# Editing a nanobody against the sulfurtransferase TusA

A tryptophan on a helix was the most distinctive residue at this site on TusA, a sulfurtransferase from Pseudomonadota. Nearby lay leucines, an aspartate, an arginine and an N-terminal strand.

TusA: MTDSSQIMLNPALLSDDAFCQDWGLFRSGEHNNLNINAQIEHYVDGKGLACPMPLLKLKMALKKTALGHAVYVTATDPNSKRDIAAFCQHAGYTLVQHTSITPSENTTDTIFHSIITKNC

Starting nanobody: QVQLQESGGGLVQAGGSLRLSCAASGSDFIPNLMGWYRQAPGKQRELLASITRSGRALYADSVKDRFTISRDNAKNTVYLQINSLKPEDTAVYYCNSLVYLEGNILQEYWGQGTQVTVSS

Computed backbone of the complex, before any changes:
Amino acid sequence: MTDSSQIMLNPALLSDDAFCQDWGLFRSGEHNNLNINAQIEHYVDGKGLACPMPLLKLKMALKKTALGHAVYVTATDPNSKRDIAAFCQHAGYTLVQHTSITPSENTTDTIFHSIITKNC
Amino acid sequence: QVQLQESGGGLVQAGGSLRLSCAASGSDFIPNLMGWYRQAPGKQRELLASITRSGRALYADSVKDRFTISRDNAKNTVYLQINSLKPEDTAVYYCNSLVYLEGNILQEYWGQGTQVTVSS
Repeated sequence: MTDSSQIMLNPALLSDDAFCQDWGLFRSGEHNNLNINAQIEHYVDGKGLACPMPLLKLKMALKKTALGHAVYVTATDPNSKRDIAAFCQHAGYTLVQHTSITPSENTTDTIFHSIITKNC
Repeated sequence: QVQLQESGGGLVQAGGSLRLSCAASGSDFIPNLMGWYRQAPGKQRELLASITRSGRALYADSVKDRFTISRDNAKNTVYLQINSLKPEDTAVYYCNSLVYLEGNILQEYWGQGTQVTVSS
């Protein structure tokens, strides 16, 4: 109710259930008032992958991403959160990160959400 | 402008059941994701269940044995069947949706909430 909760995106992502559910967690999480002005062109599901695989998949997606558009990456390995941040700082890409907790049986699994804008 | 209206809440005895409904109106588009959350006094809002347009459901572990989410895309309505209710289930229950709008925009909407009170 209280936030601007819209995003521009490549419509092909809407048929991807993993994207829809991850985005729902991102928008309903602790930091749901983030402003993202770039169109999300690609989604990388890096949940369950160990570093460096989420970063490598991000790099591959960025090669296909138009200037000014973004890649949305989810990961569960905390090393991947750090690797993505370092990569974006070095490359000069805008990075928005958010952490959410998935429902799980005995522990909370943490999902690290990253949105990277190819602005150079 | 999409509006979400919850219904089906109320007072119920422990061990009872309720069926919550949430109808989305004001858009020609079928919501890409619909979900149910609850918030008890003094606690953070928690995800209970979500369901994609294709029918893929996700449940919080705390409720997966007692709660069932379903949706009717022809009516743009999501349901939450809540069985074997306990006093701990007392909360305001909120509906949430992600709706694709013209201009490649994915927009989040929240309902006003419906009170569920479970007496022992």

All structures and outcomes here were model predictions, untested by experiment. Numbering is sequential along each chain, with no antibody scheme. Target residues are marked as TusA's, and all others are the nanobody's. The starting design was the first lead.

## Round 1: Arg56Lys and Glu108Asp

Arg56Lys with Glu108Asp gave a far tighter predicted binder, which became the current lead. In CDR2, Lys56 kept arginine's contacts with TusA's Asp17 and Gln21. In CDR3, Glu108 had hydrogen-bonded through its backbone to TusA's Ser5, whereas the shorter Asp108 formed a salt bridge with TusA's Arg27. That charge pairing plausibly helped, though neither edit was tried alone.

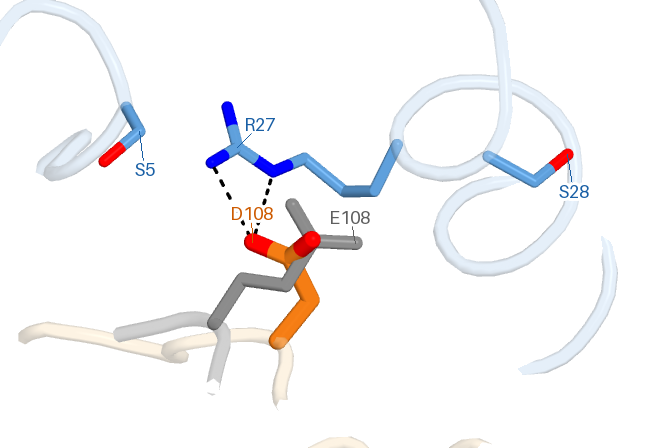
Glu108Asp near TusA's Ser5, Arg27 and Ser28, with the old side chain gray, the new one orange and target residues blue. These views use one predicted model apiece and draw its polar contacts as dashes; only those that persist from model to model count as bonds in the text.

## Round 2: Ser54Thr and Tyr100Ser

With Ser54Thr and Tyr100Ser, the modelled nanobody bound about as tightly, and the current lead stayed. Thr54 in CDR2 retained a hydroxyl and the hydrogen bond to TusA's Asp17. Ser100 in CDR3 only grazed TusA's Leu14, where tyrosine had packed, suggesting the ring was dispensable.

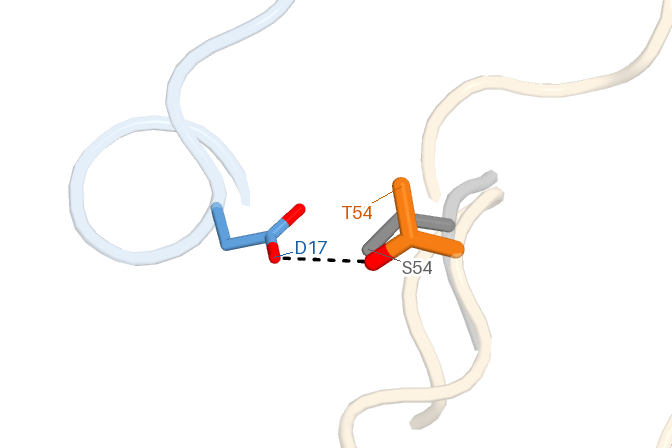
Ser54Thr beside TusA's Asp17.

## Round 3: Asn32Pro and Tyr100Leu

Calculations indicated that Asn32Pro with Tyr100Leu favored complex formation, so both were carried forward. In CDR1, position 32 traded a hydrogen bond to the backbone of TusA's Leu14 for packing against that residue, which Leu100 also touched. Two nonpolar partners probably suited this leucine. Leu106 also regained a backbone bond to TusA's Ile7.

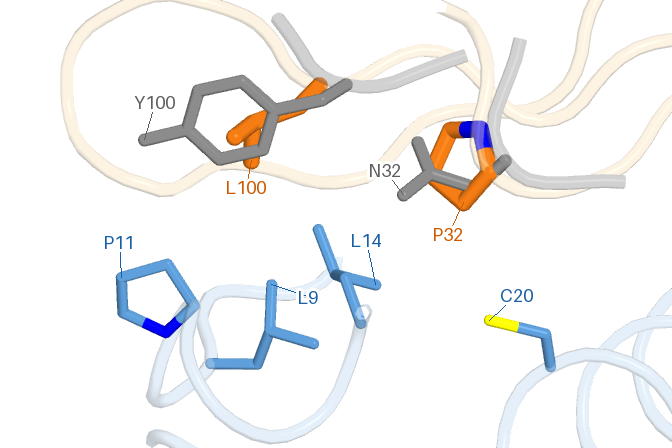
Asn32Pro and Tyr100Leu with TusA's Leu9, Pro11, Leu14 and Cys20.

## Round 4: Thr52Arg and Gln107Leu

Thr52Arg plus Gln107Leu made a far looser predicted binder, and both were dropped. Arg52 in CDR2 gained a salt bridge with TusA's Asp17 but lost threonine's packing on TusA's Gln21. Leu107 in CDR3 could not replace glutamine's hydrogen bonds to TusA's Ser4 and Gln6. The new charge pair apparently failed to compensate.

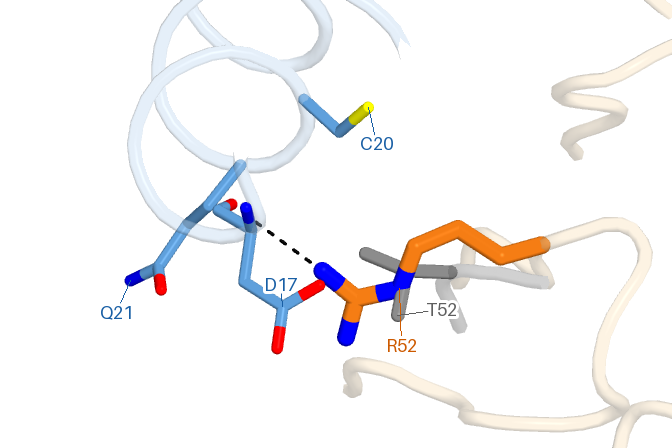
Thr52Arg with TusA's Asp17, Cys20 and Gln21.

## Round 5: Ser50Gly and Leu100His

With Ser50Gly and Leu100His, predicted binding was much weaker, leaving the current lead unchanged. Glycine removed a CDR2 hydrogen bond to TusA's Gln21, while the more polar His100 still touched TusA's Leu14. Leu33 also left TusA's Cys20 and Gln21, so the damage may have spread along that helix.

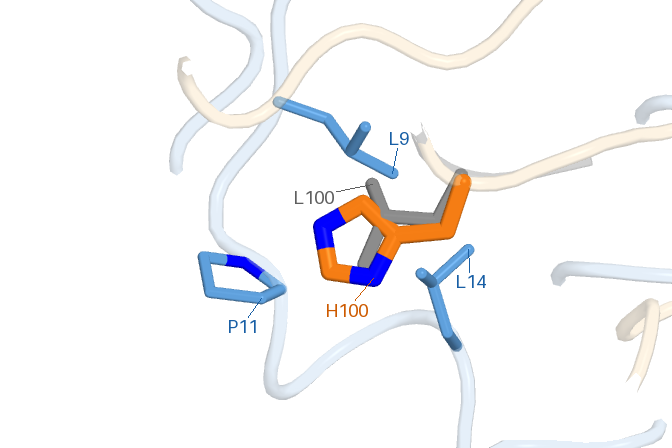
Leu100His near TusA's Leu9, Pro11 and Leu14.

## Round 6: Leu58Trp and Leu98Arg

In the calculations, Leu58Trp with Leu98Arg strongly disfavored the complex, and neither was kept. Trp58 in CDR2 held TusA's Gln21 but lost TusA's Pro103. Arg98 in CDR3 still met TusA's Trp23, but placed a charge near TusA's Arg27, possibly an unwelcome neighbor. Thr52 lost its hydrogen bond to TusA's Asp17.

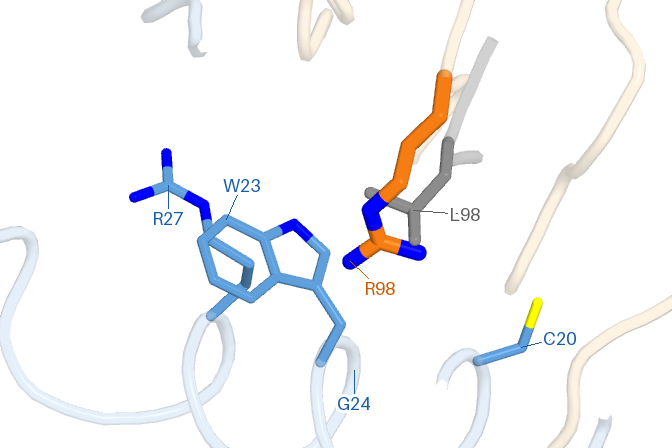
Leu98Arg with TusA's Cys20, Trp23, Gly24 and Arg27.

## Round 7: Ile51Leu and Tyr59Arg

Ile51Leu and Tyr59Arg produced a looser predicted binder and were set aside. The original CDR2 residues had only brushed TusA's Gln21 and Pro103, respectively, and their replacements made no lasting contact. The effect may have been indirect, since Leu33 and Ser50 both let go of TusA's Gln21.

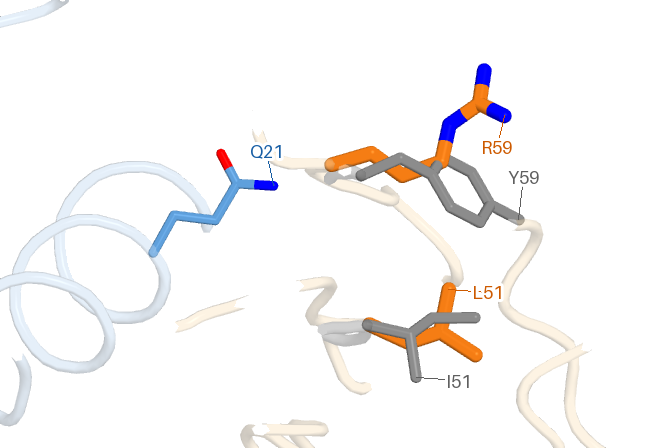
Tyr59Arg and Ile51Leu with TusA's Gln21.

## Round 8: Asp28Thr and Ala57Ile

With Asp28Thr and Ala57Ile, the modelled nanobody bound more tightly and became the current lead. Position 28 in CDR1 had no stable contact before or after, and position 57 in CDR2 still only skimmed TusA's Gln21. Gln107 gained a hydrogen bond to TusA's Ser5, but other contacts with TusA's Gln21 disappeared. The contacts did not explain the gain.

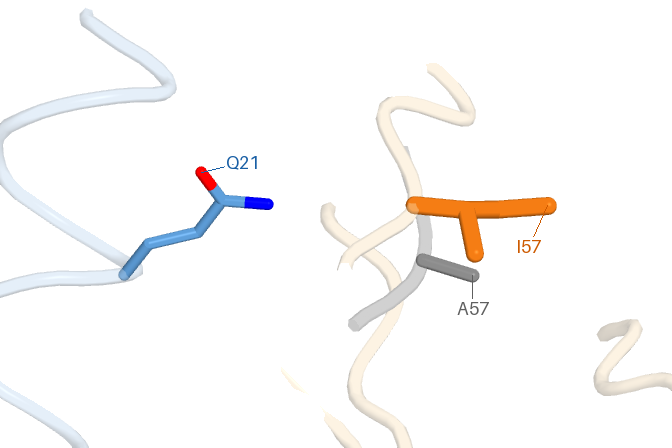
Ala57Ile near TusA's Gln21.

## Round 9: Leu33Trp and Leu106Tyr

Modelling indicated that Leu33Trp with Leu106Tyr heavily disfavored binding, so the current lead stood. Trp33 in CDR1 kept TusA's Cys20 but exchanged TusA's Gln21 for Gly24. Leu106 in CDR3 had nestled among TusA's Leu9, Leu14 and Trp23, and tyrosine lost the tryptophan. The nanobody shifted, suggesting excess bulk.

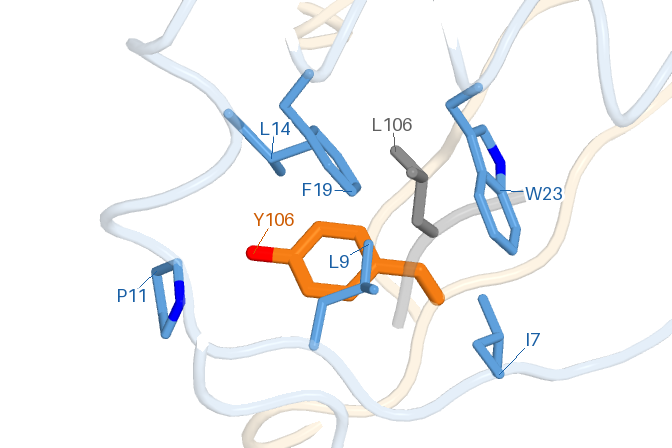
Leu106Tyr among TusA's Ile7, Leu9, Pro11, Leu14, Phe19 and Trp23.

## Round 10: Leu58Ile and Leu98Ile

Leu58Ile with Leu98Ile yielded a far looser predicted binder and was discarded. Ile58 gained packing on TusA's Gln21 and Pro103, but position 98 moved from TusA's Trp23 and Gly24 to Arg27. Isoleucine branches closer to the backbone than leucine, so shape may have mattered as much as hydrophobicity.

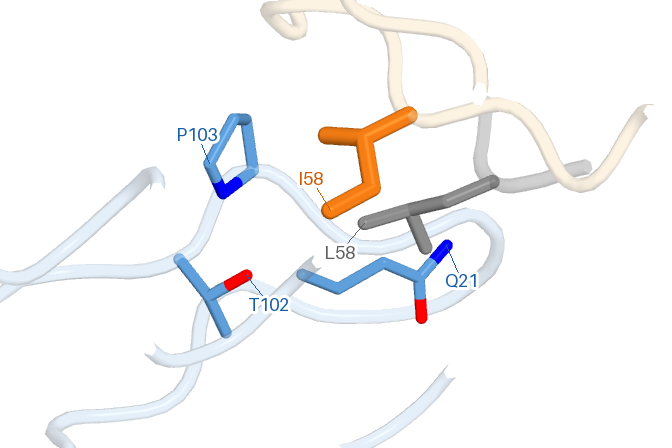
Leu58Ile with TusA's Gln21, Thr102 and Pro103.

## Round 11: Leu100Asp and Leu106Trp

With Leu100Asp and Leu106Trp, computed binding fell sharply, and neither was retained. Asp100 lost contact with TusA's Leu14, an unlikely partner for a carboxylate. Trp106 kept the backbone bond to TusA's Ile7 but, like tyrosine, lost TusA's Trp23 as the nanobody repositioned.

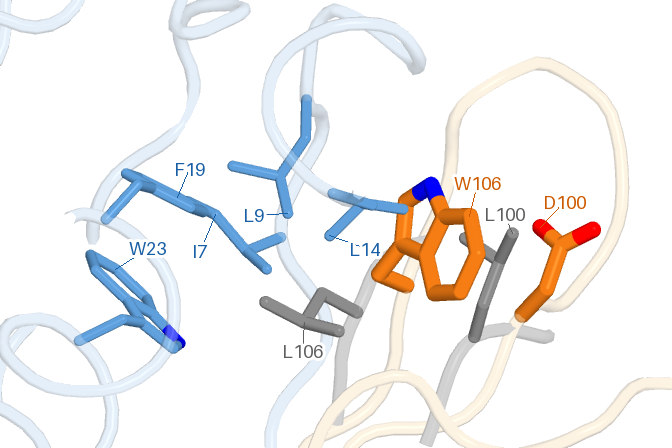
Leu106Trp and Leu100Asp with TusA's Ile7, Leu9, Leu14, Phe19 and Trp23.

## Round 12: Leu58Tyr and Asn104Val

Calculations showed Leu58Tyr and Asn104Val strongly disfavoring the complex, so both were dropped. Position 58 went from grazing TusA's Gln21 to packing on TusA's Leu25. Val104 in CDR3 preserved the backbone bond to TusA's Leu9 but swapped TusA's Pro11 for Met8. Valine may have strained a loop shape that asparagine adopts easily.

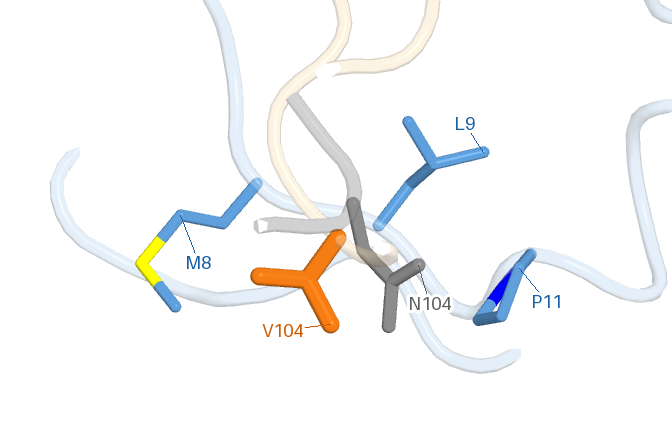
Asn104Val with TusA's Met8, Leu9 and Pro11.

## Round 13: Thr52Arg and Leu106Phe

Thr52Arg with Leu106Phe gave a much looser predicted binder, and the current lead remained. Arg52 again paired with TusA's Asp17 and gave up TusA's Gln21. Phe106 reached TusA's Pro11 but lost Trp23, and the binding orientation changed. Even without a polar group, a ring seemed to fit poorly.

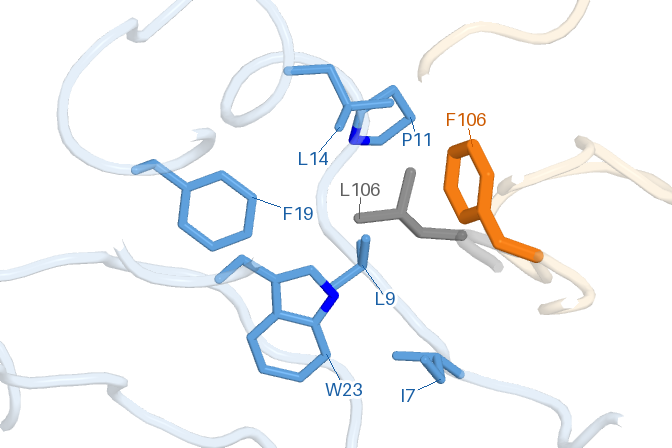
Leu106Phe among TusA's Ile7, Leu9, Pro11, Leu14, Phe19 and Trp23.

## Round 14: Pro32Met and Leu33Asn

With Pro32Met and Leu33Asn, the modelled nanobody bound far less tightly, and neither edit stayed. Met32 extended beyond TusA's Leu14 to Leu9, Phe19 and Cys20. Asn33 hydrogen-bonded to the backbone of TusA's Cys20 but lost TusA's Gln21. Leu106 came off TusA's Leu14, perhaps crowded out by methionine.

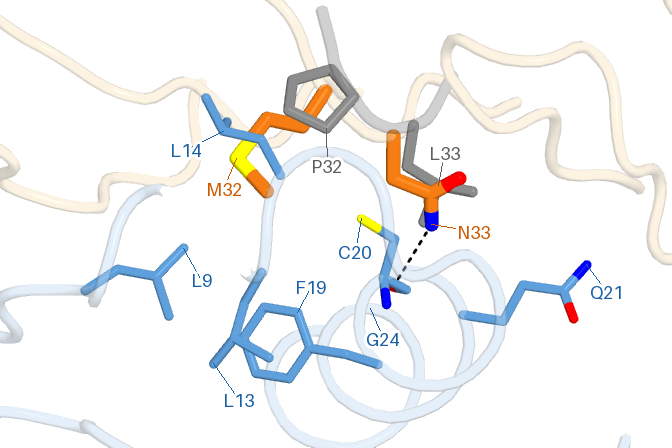
Pro32Met and Leu33Asn with TusA's Leu9, Leu13, Leu14, Phe19, Cys20, Gln21 and Gly24.

## Round 15: Leu100Ile and Asp108Asn

The models indicated that Leu100Ile with Asp108Asn disfavored binding, so the current lead held. Ile100 still packed on TusA's Leu14. The neutral Asn108 touched TusA's Arg27 without a salt bridge, and Gln107 lost its hydrogen bonds to TusA's Ser5 and Gln6. The missing charge was a plausible cause.

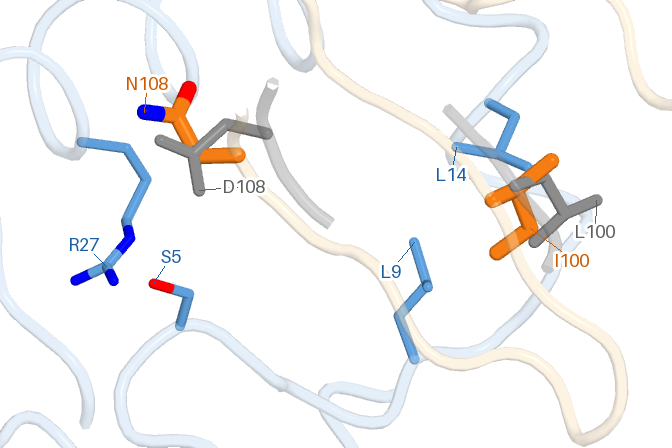
Asp108Asn and Leu100Ile with TusA's Ser5, Leu9, Leu14 and Arg27.

## Round 16: Leu33Phe and Ile105Leu

Leu33Phe with Ile105Leu made a far looser predicted binder and was not kept. Phe33 retained TusA's Cys20 and Gln21 and added Gly24, while position 105 in CDR3 switched from TusA's Gln6 to Met8. The nanobody moved, as it had with Trp33, hinting at too little room for a ring.

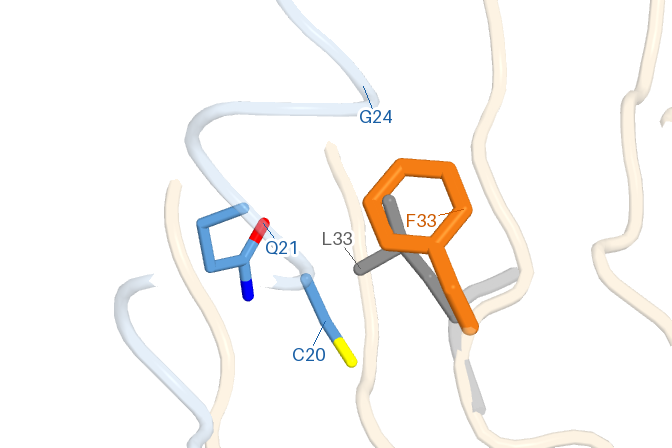
Leu33Phe against TusA's Cys20, Gln21 and Gly24.

## Round 17: Pro32Asp and Leu106Glu

With Pro32Asp and Leu106Glu, predicted binding weakened greatly, and both were dropped. Asp32 put a charge against TusA's Leu14. Glu106 formed a salt bridge with TusA's Arg27 but abandoned TusA's Leu14 and Trp23, and the nanobody shifted. Two carboxylates probably suited this nonpolar patch badly.

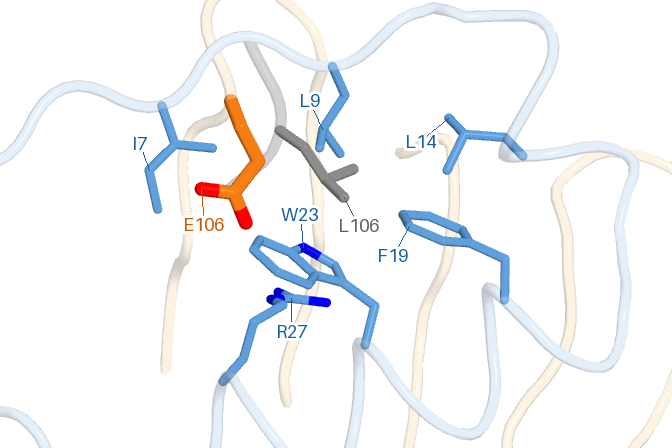
Leu106Glu with TusA's Ile7, Leu9, Leu14, Phe19, Trp23 and Arg27.

## What TusA wants from a binder

The best design came from round 8 and carried Asp28Thr, Asn32Pro, Arg56Lys, Ala57Ile, Tyr100Leu and Glu108Asp. It was predicted to bind far more tightly than the start, with a confidently modelled interface.

Best nanobody: QVQLQESGGGLVQAGGSLRLSCAASGSTFIPPLMGWYRQAPGKQRELLASITRSGKILYADSVKDRFTISRDNAKNTVYLQINSLKPEDTAVYYCNSLVLLEGNILQDYWGQGTQVTVSS

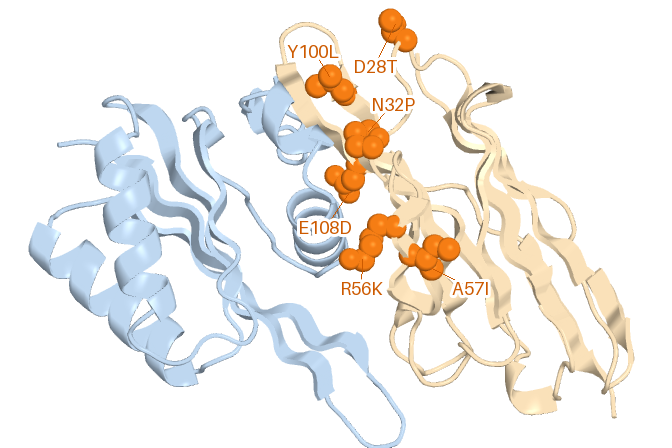
The final complex, with TusA pale blue, the nanobody pale orange and side chains that differ from the start as orange spheres.

Because edits came in pairs, these preferences are inferences. The predictions favored leucine at 106 among TusA's Leu9, Leu14 and Trp23, at 98 against TusA's Trp23, and at 33 against TusA's Cys20 and Gln21. Pro32 and Leu100 covered TusA's Leu14, although position 100 also tolerated serine.

Around that core, they favored small hydroxyl side chains at 52 and 54 for TusA's Asp17, aspartate at 108 for TusA's Arg27, and glutamine at 107 for TusA's Ser5 and Gln6. The backbones of Asn104 and Leu106 paired with TusA's N-terminal strand.

The predictions argued against rings at 33 or 106, arginine at 52, replacing the leucines at 58 and 98, and charges in the nonpolar patch, even where a new salt bridge formed.